# Fitting an antibody to the charged face of a WYL domain-containing protein

The chemical problem at this site is how to cover small greasy patches surrounded by arginines and carboxylates. Burying a charge costs hydration, and a side chain that pairs with one neighbor may repel the next. The target is a WYL domain-containing protein from Actinomycetes, and the binder is an antibody Fv.

Target sequence: MTEVSARTWRFRRREAPDAAAHVQEGVASRVYPHQARFLVHAPAGTVRTQISGSAAVVRPRDDERCEVLSGAGNLDAVLMYVLLLGHDFEVLDPPELGRRCRALATRLRSAAARKH

Starting Fv: VH: EVKLDETGGGLVQPGRPMKLSCVASGFTLEDYVMNWVRQSPEKGLEWVAQIQYEDEGGETYYSDSVKGRFTISRDDSKSSVYLQMNNLRAEDMGIYYCTSEAGEHKYWGQGTLVTVSA VL: DVVMTQTPLSLPVSLGDQASISCRSSQSLVDSNGNNNLHWYLQKPGQSPKLLIYKASWRASGVPDRFSGSGSGTDFTLKISRVEAEDLGVYFCSQDLQKSLTFGGGTKLEIK

Co-folded model of the target and the binder:
């Protein structure tokens, strides 16, 4: 059992309310090879309750909308994550996500079509 | 490094054609809507033409001042946008910029000068 | 076409002053998503325009926080809280609500 190591970690983390938040933001936005930014049509407070602390950075834009910045090894995974939040949104970056959104819309439309 | 590089400008007599080219580097052209914008001392910045994404049909739009004389086109496999300018007039003189737009990204090239003079 | 009107046409300032530039559109620039489709550019001498602010209030990457944009609908303002020598040039507002993009006539920021 390594309780001495846990105490050492706790001592360093005493400075850490801001430092832990800073590290989480760094991990969420900078470690992954693909970064994406979205304008989400919901207040930052609402979106923050839906997101685990290291999954994305949430910045308010106004009372009704916020920016969500997230990274992943796969842009489709980031897109699915934002879709599952359940709010309307716009892709700010990267431009490739815009094309992926347009392609997905076509596929979903086709999947729902009634043809005989 | 993101870059748009316009070429093909120069001196041309009224009524003659000229073709401008714009080569993109540092980004994937197919992800962007593309425009030509020109700048002159008399009119300032003036939009000329737009071409939409190929996956949206590649539709083109023109300002009234150039409609019927100019044609915008794109070749995403060559990362290039073109402006064919026919029947050039004195009022077409200016610096022509190629611009790209996608989401928050709005890039401008350095421009190519078109001079229309007898 | 949407007419974009900038004031003032020329704005002489001393270094360190606050500067304020106005842009007014002939119709609302708000789209169905609630965004203001108003953008600000700086054109330094001998250069092409560079994006400063998009959608009225969002700073483009690398733009210092002394630049801020505000406004909604038809009335927009660009502010520089502390003018530096590198801020010299002509500022343009633009709209892209319509495919026929339009631009303001420009505001020349000059020292003194």
């Amino acid at each position: 059992m390594t309780e001495v190591s846990a105490r050492t970690w706790r001592f360093r983390r005493r400075e850490a309310p801001d430092a832990a938040a800073h590290v989480q933001e760094g991990v969420a936005s900078r470690v992954y090879p693909h970064q994406a930014r979205f304008l989400v049509h919901a207040p930052a407070g609402t979106v923050r309750t839906q997101i685990s602390g290291s999954a994305a950075v949430v910045r308010p834009r106004d009372d009704e909308r916020c920016e969500v910045l997230s990274g992943a090894g796969n842009l489709d995974a980031v897109l699915m994550y934002v879709l599952l939040l359940g709010h309307d949104f716009e892709v700010l970056d990267p431009p490739e996500l815009g094309r992926r959104c347009r392609a997905l819309a076509t596929r979903l439309r086709s999947a729902a079509a009634r043809k005989h | 490094e993101v870059k748009l590089d316009e070429t093909g400008g120069g001196l041309v007599q009224p009524g003659r054609p000229m073709k401008l080219s714009c080569v993109a580097s540092g980004f994937t052209l197919e992800d962007y809507v593309m425009n030509w914008v020109r700048q002159s001392p008399e009119k300032g910045l003036e939009w000329v033409a737009q071409i939409q994404y190929e996956d949206e049909g590649g539709e083109t739009y023109y300002s009234d001042s150039v409609k019927g004389r100019f044609t915008i086109s794109r070749d995403d496999s060559k990362s290039s946008v073109y402006l064919q300018m026919n029947n050039l007039r004195a009022e077409d003189m200016g610096i022509y910029y190629c611009t790209s737009e996608a989401g928050e990204h709005k890039y401008w090239g350095q421009g190519t000068l078109v001079t229309v003079s007898a | 076409d949407v007419v974009m009107t900038q004031t003032p046409l020329s704005l002489p300032v001393s270094l360190g002053d606050q500067a304020s530039i106005s842009c007014r559109s002939s119709q609302s620039l708000v789209d169905s998503n609630g965004n203001n489709n108003l953008h600000w550019y700086l054109q330094k001498p001998g250069q092409s325009p560079k994006l400063l602010i998009y959608k009225a209030s969002w700073r483009a990457s690398g733009v210092p926080d002394r630049f801020s944009g505000s406004g909604s609908g038809t009335d927009f303002t660009l502010k520089i809280s502390r003018v530096e020598a590198e801020d010299l040039g002509v500022y343009f507002c633009s709209q892209d609500l319509q495919k026929s993009l339009t631009f303001g006539g420009g505001t020349k920021l000059e020292i003194k």

All structures and binding effects here are inferred by computation, not observed. H: and L: mark the antibody's heavy and light chains, each numbered sequentially, and residues without a prefix belong to the target. Each step modifies the incumbent, meaning the best design so far.

## The light chain and the target's strands

Step 1 is L:S57D in CDR-L2, and its predicted consequence for complex formation is a gain. The serine has no stable partner, whereas the aspartate forms a salt bridge with R61 on a target strand. That new pair is the likely reason, and L:D57 joins the incumbent.

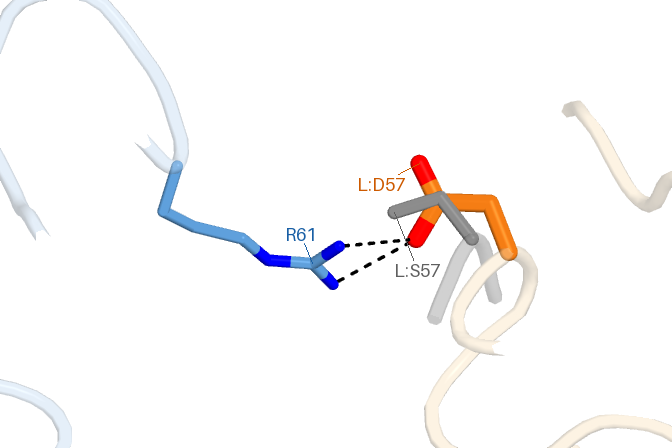
L:S57D beside R61, with the old side chain gray, the new one orange and the target blue. Dashes in these pictures mark polar contacts in a single prediction; the description keeps to bonds found in a majority of the models.

Step 2 pairs L:N33R in CDR-L1 with L:L101I in CDR-L3: essentially no predicted effect. The asparagine rests against H41 and E90 and makes a backbone hydrogen bond with R65. In a shifted pose, the arginine gives up H41 and R65, adds a salt bridge to E90 and hydrogen-bonds to the F89 backbone. The trade may simply be even, with position L:101 away from the interface throughout. The incumbent stays.

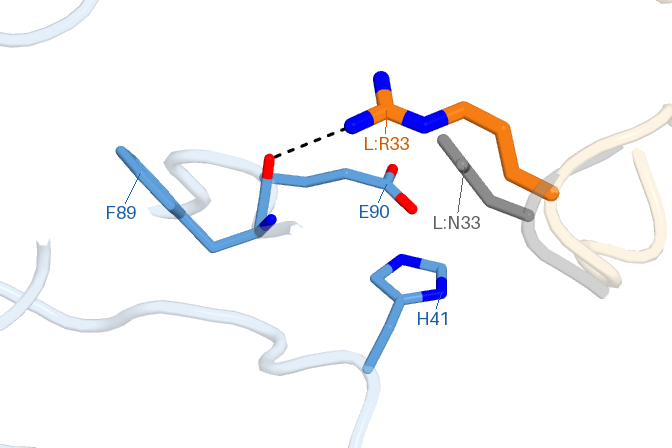
L:N33R near H41, F89 and E90, with the old binder overlaid on the new pose.

In step 3, when H:E101R in CDR-H3 and L:W58F in CDR-L2 are introduced, modelled binding is greatly weakened. Neither residue at H:101 holds a target contact. The tryptophan lies across L39, R61 and L92, while the smaller phenylalanine keeps L39 and R61 but exchanges L92 for R65. The pose moves and L:N33 leaves E90. Reduced hydrophobic coverage could explain this, though the charge reversal may contribute. Both changes are dropped.

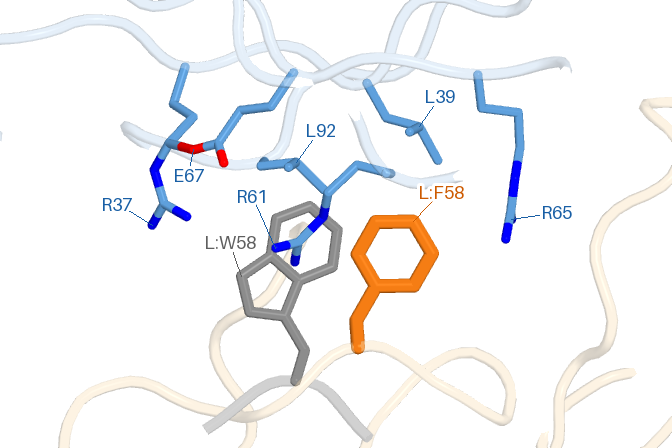
L:W58F among R37, L39, R61, R65, E67 and L92.

## The helix contact and the loop periphery

Step 4 is H:D31S in CDR-H1, and the computed outcome for target engagement is a loss. The aspartate sits against P95 and E96 and pairs with R99 on the target helix. Serine keeps P95 and hydrogen-bonds to E96, but that apparently cannot replace the salt bridge. The aspartate stays.

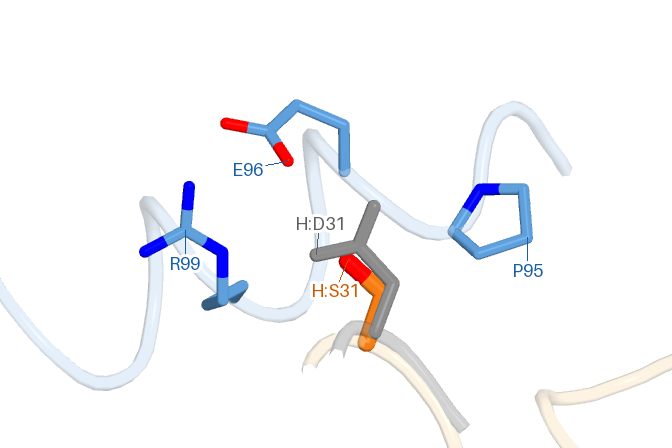
H:D31S beside P95, E96 and R99.

Given H:K106D in CDR-H3 and L:K99T in CDR-L3 at step 5, the model expects diminished binding. Neither position engages the target before or after, so contacts do not explain the result. Both lysines are retained.

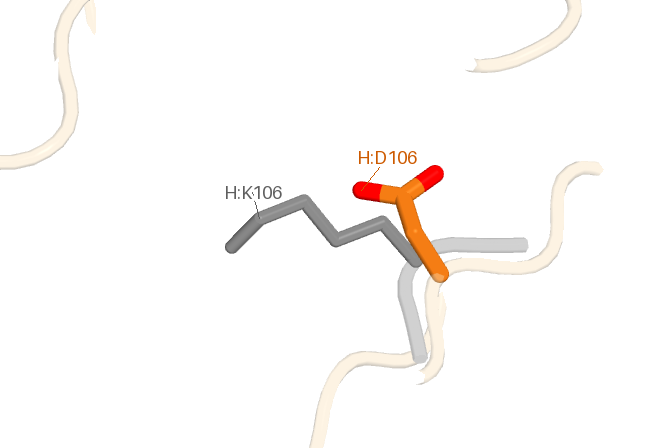
H:K106D, with the old binder overlaid on the new pose and no target residue close enough to draw.

Step 6 combines H:E56A, L:G34D and L:D57E, and the predicted consequence is a loss. H:E56 in CDR-H2 no longer leans on R102, L:34 loses its faint touch on R65, and the longer acid at L:57 fails to pair with R61. The pose shifts, taking L:W58 off L39 and L92. Keeping a charge need not keep its salt bridge, although the blame cannot be divided here. None is adopted.

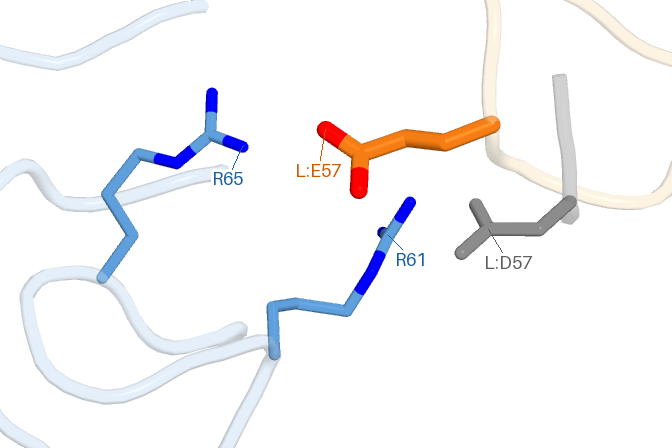
L:D57E near R61 and R65.

## The aromatic contacts and CDR-L1

Step 7 brings H:Y53L, L:N35L and L:W58E: strongly unfavorable in the prediction. In the incumbent, H:Y53 lies against R102, L:N35 hydrogen-bonds to R65 and E90, and L:W58 covers the strand leucines. The variant has no reliable pose, so its contacts are unknown. Leucine cannot supply the amide's hydrogen bonds, and glutamate is a poor cover for leucines, but no single cause is established. The set is discarded.

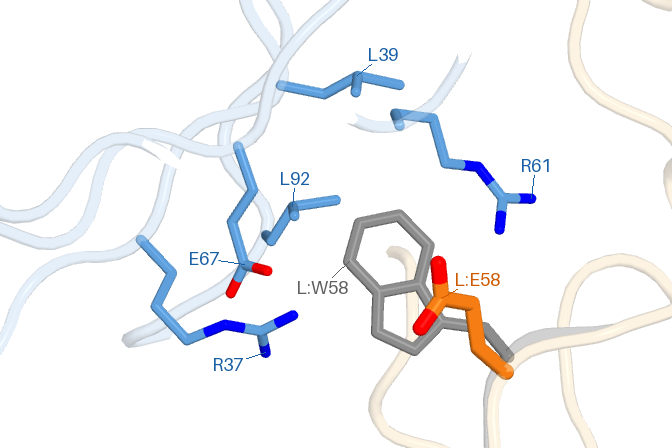
L:W58E overlaid on the earlier pose, among R37, L39, R61, E67 and L92.

When L:V30L is introduced in step 8, predicted binding is essentially unchanged. Neither side chain at this CDR-L1 position settles against the target, which fits a neutral swap. Valine remains.

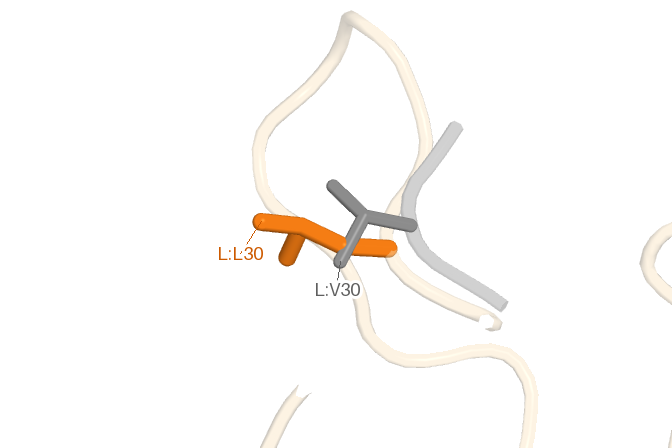
L:V30L, with no target residue near enough to show.

## CDR-H3 and the neighboring loops

Step 9 joins H:G103V to L:N33R, and the computed outcome is an improvement. The CDR-H3 glycine only grazes V91 and L92, whereas valine puts a hydrophobic side chain against L92. The arginine again trades H41 and R65 for a salt bridge with E90. Its neutral showing in step 2 hints that valine matters, but it had a different companion there. Both enter the incumbent.

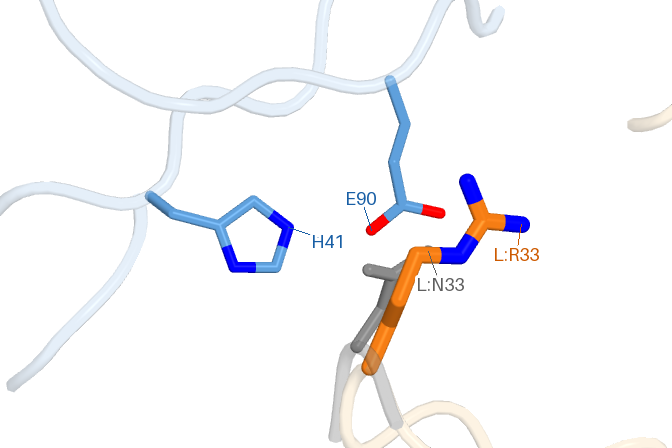
L:N33R beside H41 and E90.

Given H:D31K, H:D55E and H:E104M in step 10, the model expects sharply diminished binding. The original acids pair with R99, R102 and R37, respectively, and the variant cannot be placed with confidence. A lysine facing R99 is a plausible culprit, but the other changes also alter salt-bridging residues. The incumbent stands.

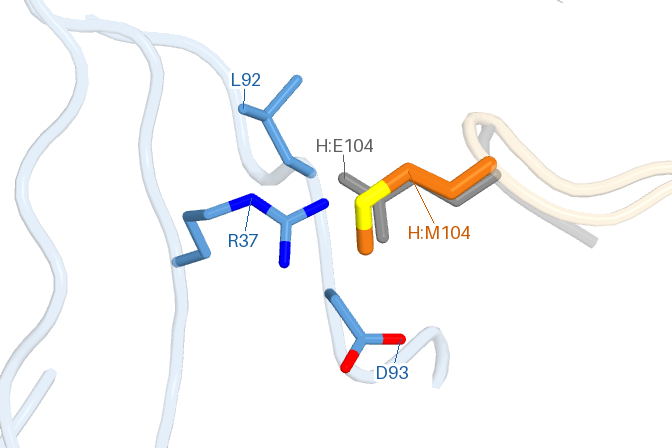
H:E104M overlaid on the earlier pose, near R37, L92 and D93.

Step 11 makes H:A102S and H:V103G, and the predicted consequence is a large loss. Serine still touches P95, as alanine does, while glycine goes back to skimming V91 and L92. In the shifted pose, H:E104 gains a backbone hydrogen bond with L92, L:R33 gains one with H41, and L:K55 pairs with E90. These polar additions seem not to make up for a less hydrophobic, more flexible loop. Neither change is kept.

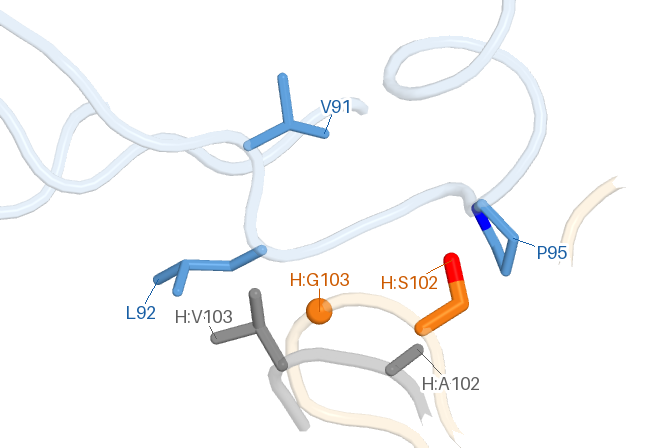
H:A102S and H:V103G near V91, L92 and P95, with the old binder overlaid on the new pose.

## The heavy-chain tyrosines

Step 12 tries H:Y32L with H:Y53F: strongly unfavorable by computation. The replacements still meet P95 and R102, respectively, but H:A102 loses P95 and L:R33 loses its salt bridge to E90. Tyrosine's shape or hydroxyl may help seat the Fv, though the local contacts explain little. Both tyrosines stay.

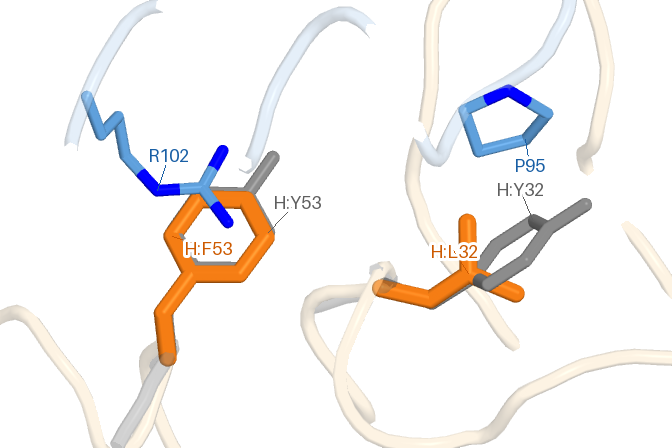
H:Y32L and H:Y53F beside P95 and R102, with the old binder overlaid on the new pose.

When H:Y53D and L:G34P are introduced in step 13, modelled binding is greatly weakened. No credible pose emerges. Aspartate could in principle pair with R102, but it lacks the flat face that tyrosine lays against the arginine. Proline may also distort CDR-L1 where glycine brushes R65. The pair is rejected.

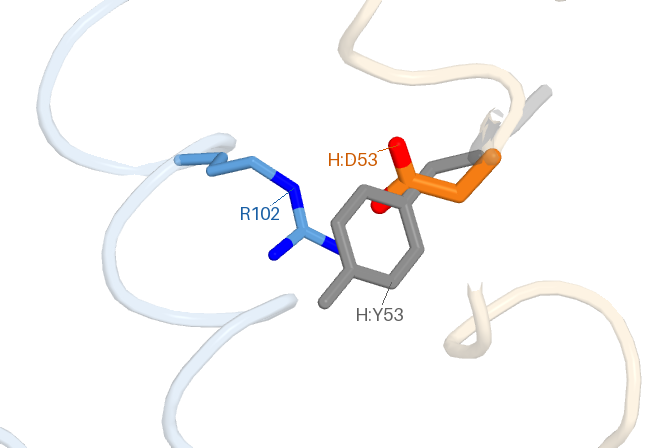
H:Y53D overlaid on the earlier pose, beside R102.

## Around R37, D93 and P95

Step 14 is H:Q52N with H:E104R, and the predicted outcome is an improvement. Position H:52 in CDR-H2 has no lasting contact either way. H:E104 touches L92 and pairs with R37, but sits near the like charge of D93. Arginine reverses this, pairing with D93 beside the like charge of R37, and lies against R37, L92 and D93. Broader packing may help, though its share is not isolated. Both changes carry forward.

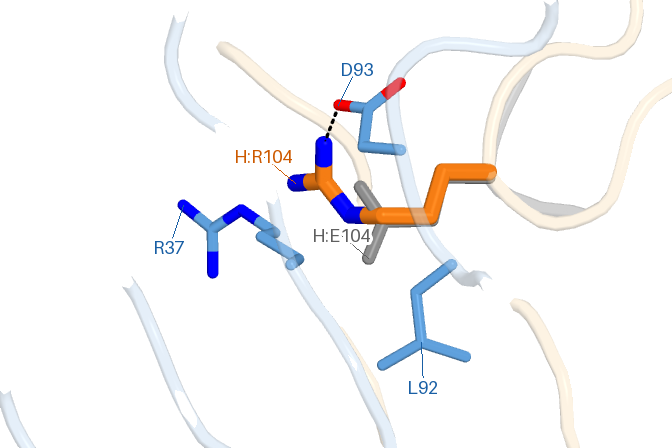
H:E104R among R37, L92 and D93.

Given H:D31Y and H:Y32V in step 15, the model expects much poorer binding. The new tyrosine rests on E96 and R100 without the aspartate's bridge to R99, and valine leaves P95 and only grazes E96. As the pose shifts, H:E30 loses its packing on R99 and H:H105 its hydrogen bond to D93. This fits step 4 in suggesting that the helix needs its acidic partner. Neither change survives.

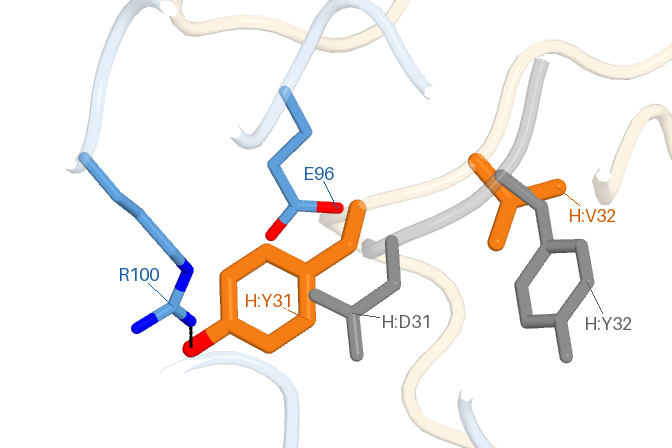
H:D31Y and H:Y32V near E96 and R100, with the old binder overlaid on the new pose.

Step 16 combines H:V33I, H:R104A and L:S32K, and the predicted consequence is a gain. H:33 and L:32, both in CDR1 loops, make no persistent contact before or after. Alanine gives up the D93 salt bridge and only skims R37, L92 and D93, but it also removes the like-charge encounter. Meanwhile L:G34 gains a backbone hydrogen bond with R65, and framework L:Y54 hydrogen-bonds to R37. Either charge at H:104 may carry a cost that alanine avoids, though the credit belongs to the set. All three are kept.

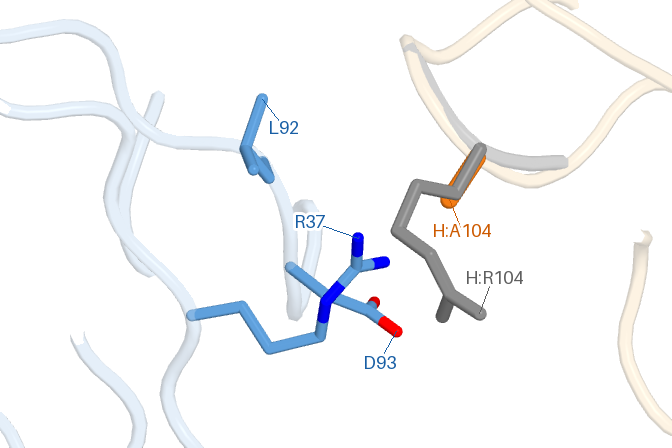
H:R104A beside R37, L92 and D93.

## What this target wants

The step 16 design is the best overall, with a confidently modelled interface and far better predicted binding than the start. It carries H:V33I, H:Q52N, H:G103V, H:E104A, L:S32K, L:N33R and L:S57D.

Final Fv: VH: EVKLDETGGGLVQPGRPMKLSCVASGFTLEDYIMNWVRQSPEKGLEWVAQINYEDEGGETYYSDSVKGRFTISRDDSKSSVYLQMNNLRAEDMGIYYCTSEAVAHKYWGQGTLVTVSA VL: DVVMTQTPLSLPVSLGDQASISCRSSQSLVDKRGNNNLHWYLQKPGQSPKLLIYKADWRASGVPDRFSGSGSGTDFTLKISRVEAEDLGVYFCSQDLQKSLTFGGGTKLEIK

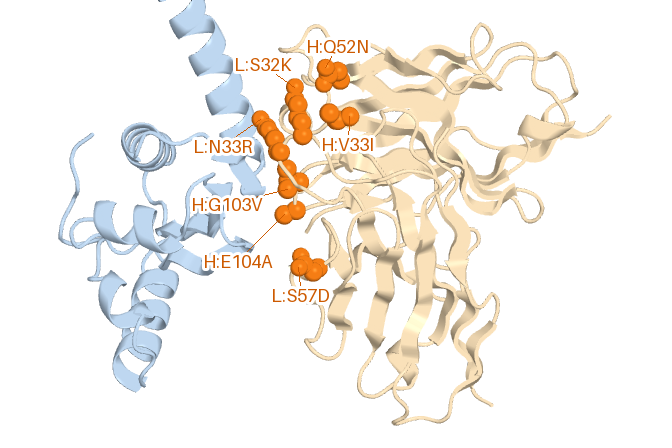
The final complex, with the target pale blue, the binder pale orange and side chains that differ from the start as orange spheres.

The predictions favor acids facing the exposed arginines: H:E30 and H:D31 at R99, H:D55 at R102 and L:D57 at R61. The aspartates at H:31 and L:57 have the cleanest support, because each is tested by a single change.

They also favor aromatic or small hydrophobic cover, with L:W58 over L39 and L92, H:V103 on L92, H:Y32 and H:A102 on P95, and H:Y53 against R102. Polar partners complete the modelled interface: L:R33 at E90, L:N35 at R65 and E90, H:H105 at D93 and L:Y54 at R37. Between the opposite charges of R37 and D93, the best design uses a small neutral residue at H:104.

On this evidence, much of it from combined changes, avoid removing or lengthening the paired aspartates, shrinking the aromatics, replacing L:G34 or making the CDR-H3 tip less hydrophobic. An added salt bridge does not guarantee better predicted binding, and residues without a target contact are not automatically free to change.